User: The target is a glutaredoxin domain-containing protein from Geotrichum candidum, possibly just one domain of it.

Target sequence: MANQQLRAKIEATIKEFPVVVYSKSYCPYCQRTKALLRSLDVEGLKVFELDTLGDEGKQIQDELYEITGQRTVPNIFIGGKHIGGNSDLQQLESSGKLKDLLKEAGAL

Starting 76-residue minibinder: SKEVERLLLEIYRMVMANPELAPKYRPFVLAFMEEYRRILEADGGRDNDVRNFFDDAKAMRSFLEEEEQKVAEANQ

Here is the predicted structure of the unmutated complex.
């Protein structure tokens, strides 16, 4: 049974911001994700450091698993689309598709 | 727990400052993973917090292994 208010909040956030990263401050792959996106001067990047949000951060991570099937961080959304984690983001960059996706989302 | 998160953050910071420390810290991350793996097996994998911390430690292990490989290749 999902937390309906929390799910609605997450879905609204993903829709509102061109790029959303759910992160933990101590996670090395979250740092790599943020570094790549910041190197591209992405507009509308919203980062949630779940480890700093107490119980709400834990609830967000659990709800993201319910929504996406992905439990792990980083958990990345671009233009309302679930991208996946750092390896998925790096794959998009290496294949030349990341900038196109960011432009489509209004982040470039 | 907050102590686990603090330890993972400290390991990350130390290895980023000096990647040659990665072998020093990997045994601690492995021990932590093993403890959490045992808890998950005993509980049938139902504790989301323990599962999430196990995944966090697994990511840290992968990071340390990558840094160790980079250092080894640079020394060849």
């Amino acid at each position: 049974m999902a937390n309906q208010q929390l799910r609605a909040k997450i879905e609204a956030t993903i829709k509102e911001f061109p790029v959303v990263v759910y992160s933990k401050s101590y996670c090395p792959y979250c740092q790599r994700t943020k570094a790549l996106l910041r190197s591209l001067d992405v507009e509308g990047l919203k980062v949630f450091e779940l480890d700093t949000l107490g119980d709400e951060g834990k609830q967000i991570q659990d709800e993201l698993y319910e929504i996406t099937g992905q439990r792990t961080v980083p958990n990345i959304f671009i233009g309302g689309k679930h991208i996946g984690g750092n390896s998925d983001l790096q794959q998009l960059e290496s294949s030349g598709k990341l900038k196109d996706l960011l432009k489509e989302a209004g982040a470039l | 727990s907050k102590e686990v998160e603090r330890l993972l953050l400290e390991i990350y910071r130390m290895v980023m400052a000096n990647p040659e420390l990665a072998p020093k810290y990997r045994p601690f991350v492995l021990a932590f993973m093993e403890e959490y793996r045992r808890i998950l097996e005993a509980d049938g994998g139902r504790d989301n917090d323990v599962r999430n911390f196990f995944d966090d430690a697994k990511a840290m292990r992968s990071f340390l292994e990558e840094e160790e490989q980079k250092v080894a290749e640079a020394n060849q």

Where is the site?

Expert: It spans the target's loop residues Lys24, Ser25, Tyr26, Arg71, Thr72 and Val73, and its helical residues Pro28, Tyr29, Gln31, Arg32, Asp51, Lys58, Gln61 and Asp62. The binder meets it with helices 1 and 3. All structures and binding outcomes here are computer predictions, not measurements. Every mutation is in the binder, and each mutant is compared with the parent, the best design so far.

User: Is N52Y with E66Y predicted to help or harm binding?

Expert: To harm it, badly. In the parent's helix 3, Asn52 hydrogen-bonds to the target's Gln61 and rests against Arg71, while Glu66 hydrogen-bonds to the target's Tyr29 and forms a salt bridge with Arg32. The mutant has no reliable pose. Bulky rings may suit these polar spots poorly, but either mutation could be responsible.

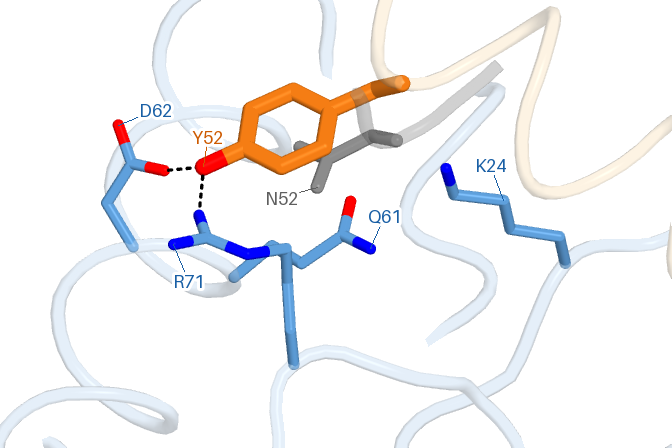
N52Y near the target's Lys24, Gln61, Asp62 and Arg71, with the old side chain gray, the new one orange and target residues blue. Here and below, any dashes link polar atoms that lie close in one sampled model; the discussion ignores those that don't recur across predictions.

User: Tighter or looser predicted binding after F53T?

Expert: Neither, really, so the parent stays. Phe53 in helix 3 only grazes the target's Tyr26, and threonine makes no lasting contact. The binder's Asn52 also loses its hydrogen bond to Gln61, apparently at little cost.

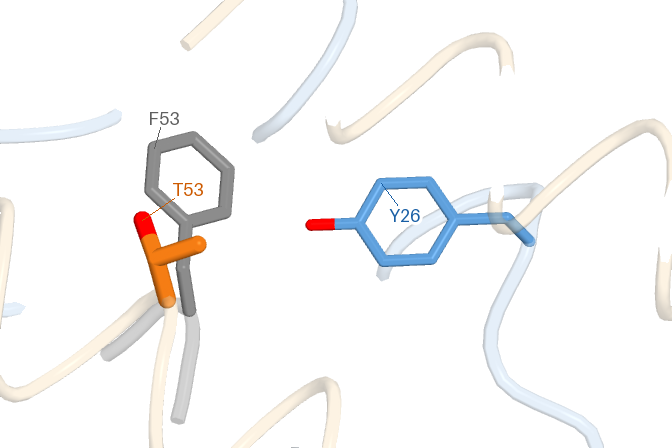
F53T beside the target's Tyr26.

User: Does the mutant with Y12R and N52E gain or lose predicted affinity?

Expert: It loses affinity, and no dependable pose emerges. The parent's Tyr12, in helix 1, lies against the target's Pro28 and Gln31. Arginine gives up that ring, and glutamate brings length and charge to the spot by the target's Gln61 and Arg71. Their effects cannot be separated.

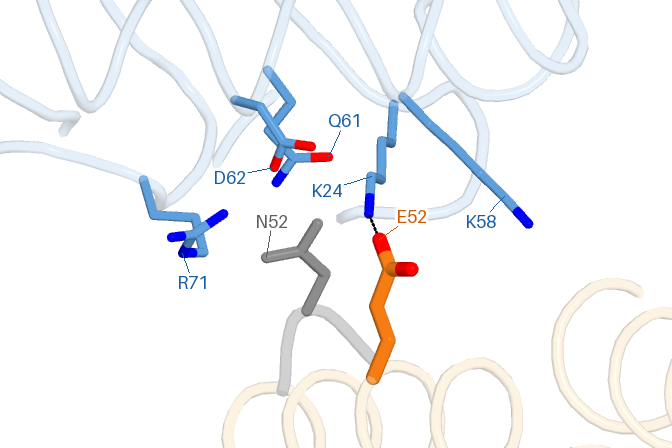
N52E with the target's Lys24, Lys58, Gln61, Asp62 and Arg71.

User: Do the predictions say D56M with E67Q helps or harms?

Expert: It harms greatly, leaving the pose uncertain. In helix 3, Asp56 forms a salt bridge with the target's Lys24 and a hydrogen bond with Tyr26, and Glu67 pairs with the target's Arg32. Both replacements are neutral, so the loss of either charge pair might explain it.

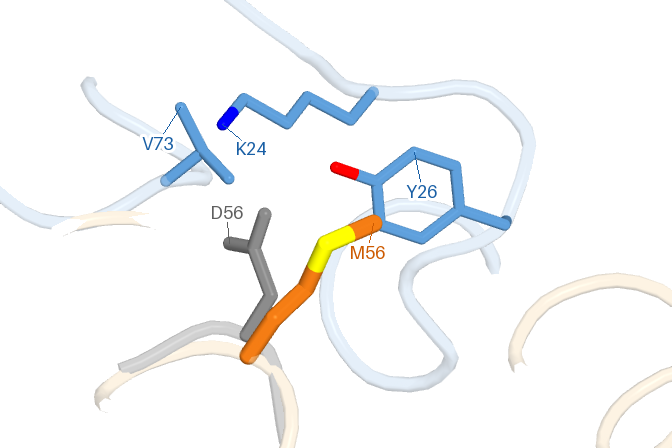
D56M laid onto the parent's pose, with the target's Lys24, Tyr26 and Val73.

User: Is modelled binding tighter or looser with N52D and F63W?

Expert: Tighter, and this becomes the parent. Asp52 still touches the target's Gln61 and trades the hydrogen bond for a salt bridge with Arg71, despite the like charge of the target's Asp62 nearby. Trp63, also in helix 3, keeps phenylalanine's contact with the target's Pro28 and backbone hydrogen bond to Tyr29, and now packs against Tyr29 too.

Around them, the binder's Asn48 goes from hydrogen-bonding Arg71 to resting on it, and its Arg51 and Ser62 ease away from the target. Either the new charge pair or the broader ring could account for the gain.

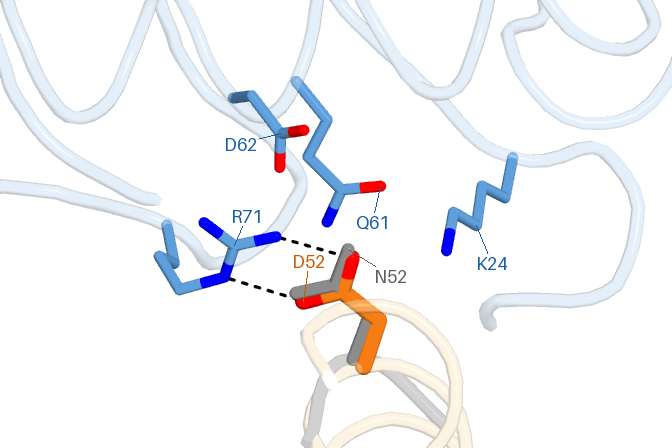
N52D among the target's Lys24, Gln61, Asp62 and Arg71.

User: Is affinity expected to rise or fall with L8V and D52E?

Expert: To fall steeply, with no trustworthy pose. Leu8 in helix 1 leans on the target's Tyr26, which a shorter valine may not reach. Glutamate keeps Asp52's charge, but its extra carbon may misplace that charge relative to the target's Arg71. Both are only possibilities.

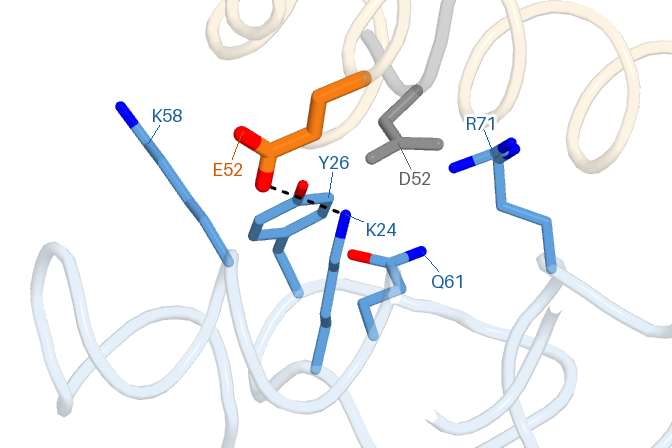
D52E with the target's Lys24, Tyr26, Lys58, Gln61 and Arg71.

User: Do E5S and N48T help or harm predicted binding?

Expert: Neither, really, and they are not kept. Serine touches the target's Tyr26 from helix 1, as Glu5 does. In helix 3, threonine keeps Asn48's contact with the target's Arg71 but drops its hydrogen bond to Asp62, which suggests that bond is dispensable.

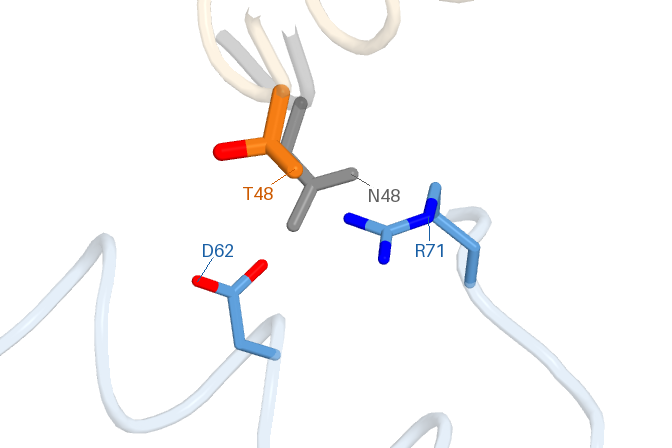
N48T beside the target's Asp62 and Arg71.

User: Tighter or looser in the model after D56N?

Expert: Far looser, and the pose is no longer reliable. Asparagine is nearly the same size as aspartate and can still hydrogen-bond, but cannot form the salt bridge with the target's Lys24. With only this one change, the negative charge is the likely missing piece.

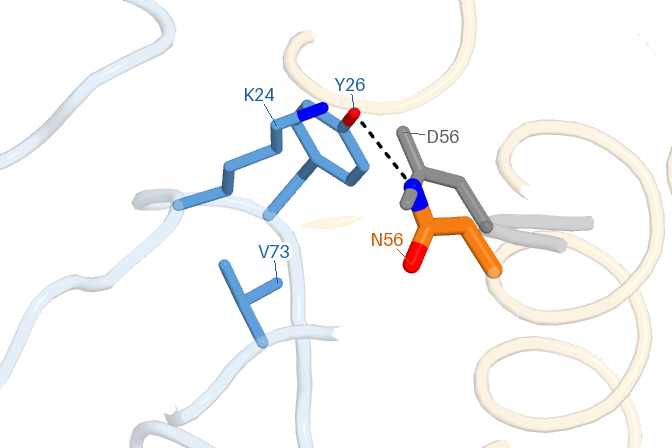
D56N with the target's Lys24, Tyr26 and Val73.

User: Does the mutant with F32L and S62K gain or lose computed affinity?

Expert: It gains, and both mutations carry forward. The binder's Ser62 in helix 3 scarcely reaches the target's Tyr29, whereas lysine lies against it, plausibly using its long carbon chain. Binder position 32, in helix 2, has no steady target contact with either side chain. It could still act through the fold, so neither mutation gets sole credit.

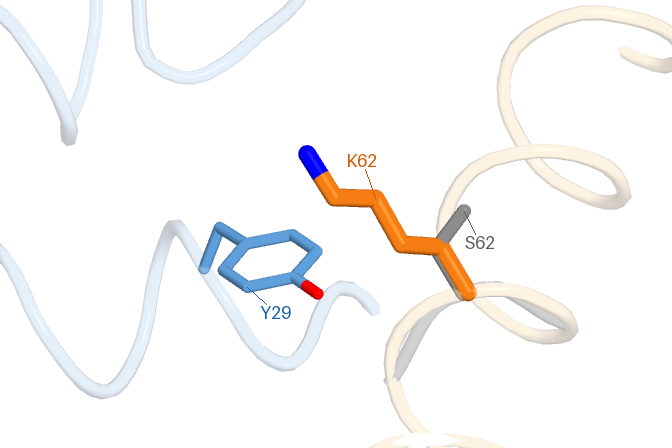
S62K beside the target's Tyr29.

User: Are N48D and R51K predicted to help or harm?

Expert: To harm, by a wide margin. Asp48 still touches the target's Arg71, but a hydrogen bond to the target's Asp62 gives way to two negative charges close together. In the same helix, lysine loses Arg51's faint contact with Arg71. Since threonine at 48 does without the bond, repulsion is a reasonable suspect, though R51K may contribute.

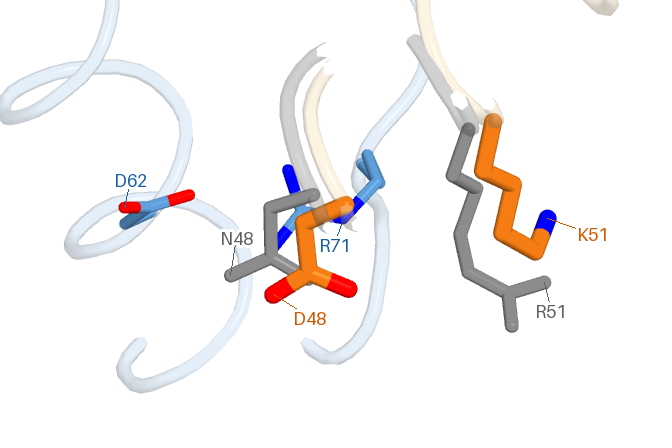
N48D and R51K near the target's Asp62 and Arg71.

User: Does L9M make modelled binding tighter or looser?

Expert: Neither, and the parent stands. Leu9 in helix 1 sits against the target's Tyr26. Methionine, similarly hydrophobic, does the same and also reaches Ser25, to no evident benefit.

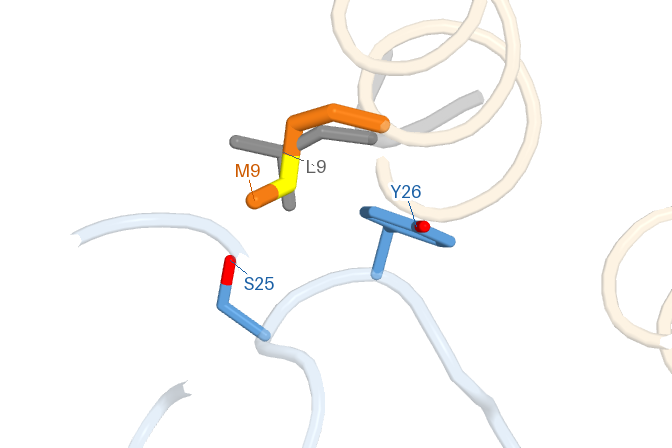
L9M with the target's Ser25 and Tyr26.

User: Does the D56I mutant gain or lose predicted affinity?

Expert: It loses a great deal. Isoleucine nestles against the target's Tyr26 and Cys27, but forfeits the salt bridge to Lys24 and the hydrogen bond to Tyr26. The binder's Asp52 is no longer close to the target's Asp62, yet neither that relief nor the hydrophobic contact seems to make up for the missing carboxylate.

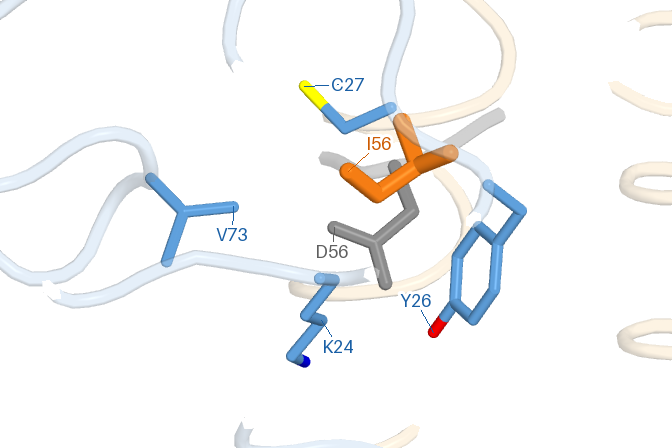
D56I with the target's Lys24, Tyr26, Cys27 and Val73.

User: Is Y12V with D55E expected to help or harm binding?

Expert: To harm it severely. Valine loses Tyr12's contacts with the target's Pro28 and Gln31, and glutamate loses the contact Asp55 makes from helix 3 with the target's Thr72. The pose shifts: the binder's Glu5, Leu8 and Leu9 leave Tyr26, while its Phe28 meets the target's Tyr26, Cys27 and Pro28. Tyr12 may help seat helix 1, but D55E could share the blame.

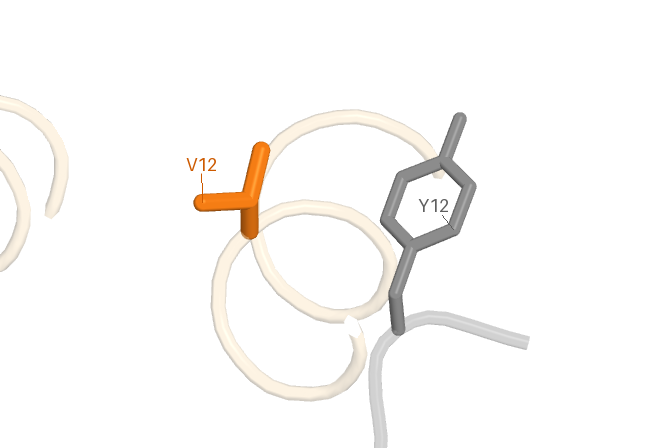
Y12V, with the old binder laid onto the new pose and no target residue close enough to draw.

User: Tighter or looser predicted binding after Y12W?

Expert: Much looser. Tryptophan touches the target's Pro28 and Gln31 just as tyrosine does, so the contacts do not explain the drop. Being aromatic is evidently not enough here.

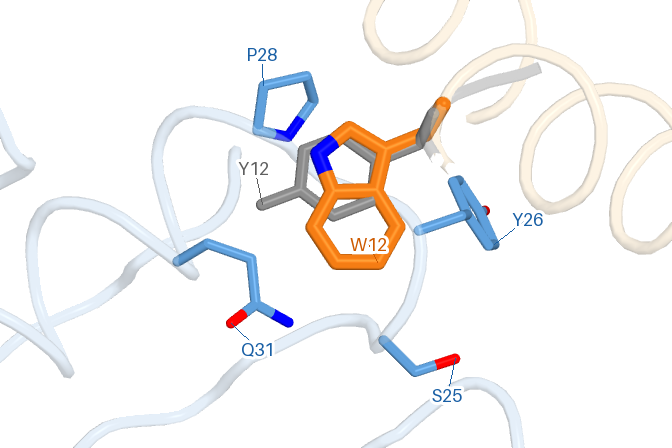
Y12W with the target's Ser25, Tyr26, Pro28 and Gln31.

User: Does E67Q alone gain or lose affinity in the model?

Expert: Neither; affinity is about the same, and Glu67 stays. The salt bridge with the target's Arg32 dwindles to a glancing touch, perhaps tolerated because the binder's Glu66 also pairs with that arginine. This points to D56M as the main problem in the earlier double mutant, although the parent has since changed.

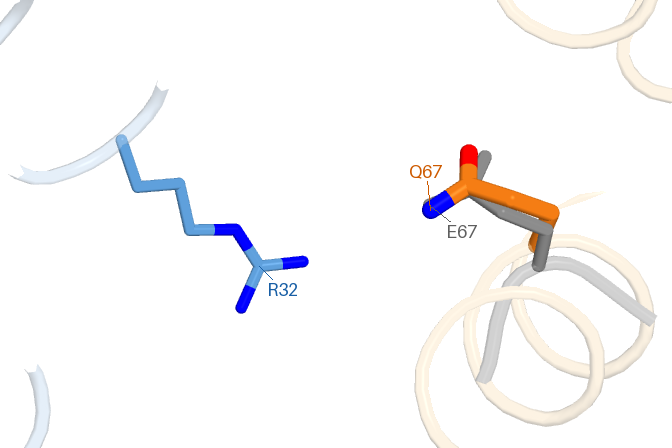
E67Q beside the target's Arg32.

User: Do L8M and D52I help or harm computed binding?

Expert: They harm it heavily. Methionine loses Leu8's contact with the target's Tyr26, and isoleucine touches Gln61 and Arg71 without a salt bridge. The binder moves: its Glu5 and Leu9 leave Tyr26, its Tyr12 leaves Pro28, and its Phe28 settles against the target's Tyr26, Pro28 and Gln31. Either mutation might set off the shift.

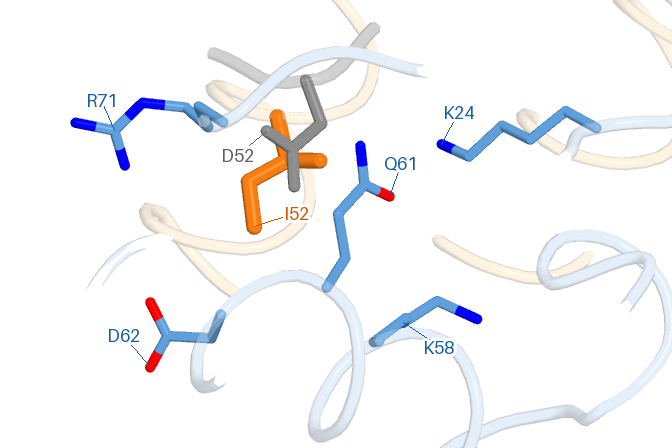
D52I with the target's Lys24, Lys58, Gln61, Asp62 and Arg71.

User: Is binding expected to be tighter or looser after F53M?

Expert: Tighter, making this the new parent. Methionine only brushes the target's Tyr26, like phenylalanine, but the binder's Glu5 gains a hydrogen bond to that tyrosine. The effect may be indirect, with a flexible side chain letting the helices settle a little differently.

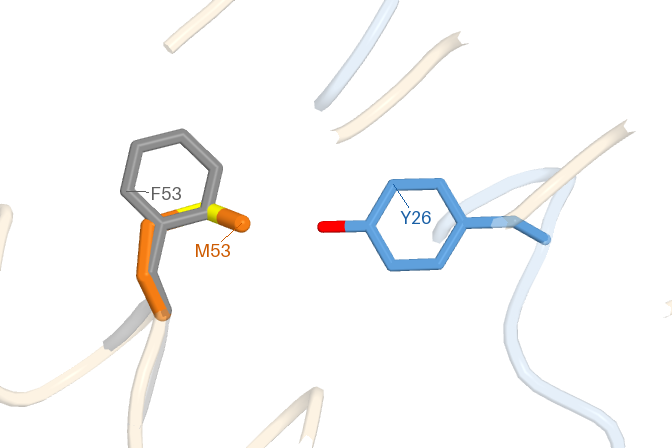
F53M beside the target's Tyr26.

User: Does the L8F mutant gain or lose predicted affinity?

Expert: Neither, so Leu8 stays. Phenylalanine rests on the target's Tyr26 as leucine does. The binder's Glu5 loses its hydrogen bond to Tyr26 with no clear penalty, which casts doubt on that bond as the whole explanation for F53M.

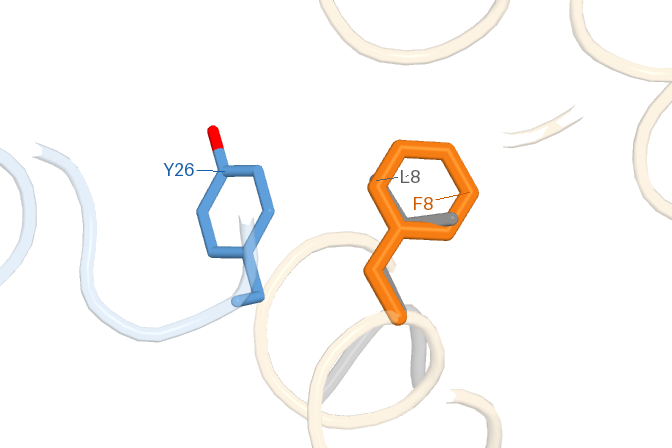
L8F beside the target's Tyr26.

User: Which design comes out best overall?

Expert: The one carrying F32L, N52D, F53M, S62K and F63W. It is predicted to bind far better than the starting design, with a confidently modelled interface.

Its sequence: SKEVERLLLEIYRMVMANPELAPKYRPFVLALMEEYRRILEADGGRDNDVRDMFDDAKAMRKWLEEEEQKVAEANQ

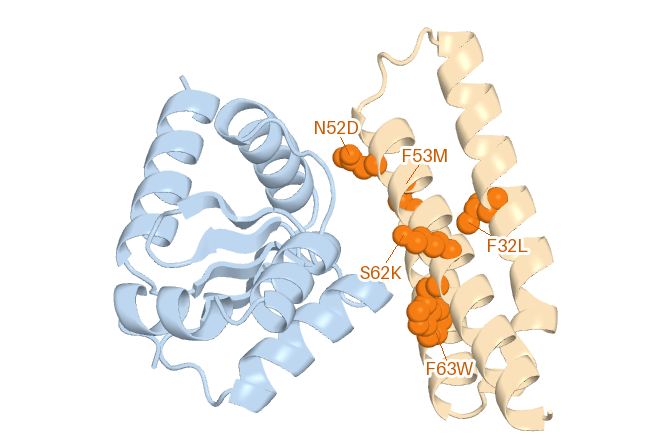
The whole final complex, with the target pale blue, the binder pale orange and the side chains that differ from the start as orange spheres.

User: So what does this target want from a binder?

Expert: The predictions most clearly favor aspartate at binder position 56, bridging to the target's Lys24 and hydrogen-bonding to Tyr26. They also favor tyrosine at 12, against the target's Pro28 and Gln31. Aspartate at 52 facing the target's Arg71 and tryptophan at 63 over Pro28 and Tyr29 are supported as a pair, as are the binder's Leu32 and Lys62. Methionine is preferred at 53, for uncertain reasons.

Hydrophobic side chains at binder positions 8 and 9 cover the target's Tyr26, with leucine or phenylalanine accepted at 8 and leucine or methionine at 9. The best design also keeps Asp49 by the target's Lys58, Asp55 on Thr72, and Glu66 by Tyr29 and Arg32, though none is tested alone. Binder positions 5 and 67 look more forgiving.

The predictions argue against neutral residues at 56 and tryptophan at 12. Less firmly, because the evidence comes from double mutants, they disfavor arginine or valine at 12, side chains larger than aspartate or asparagine at 52, and a negative charge at 48 beside the target's Asp62.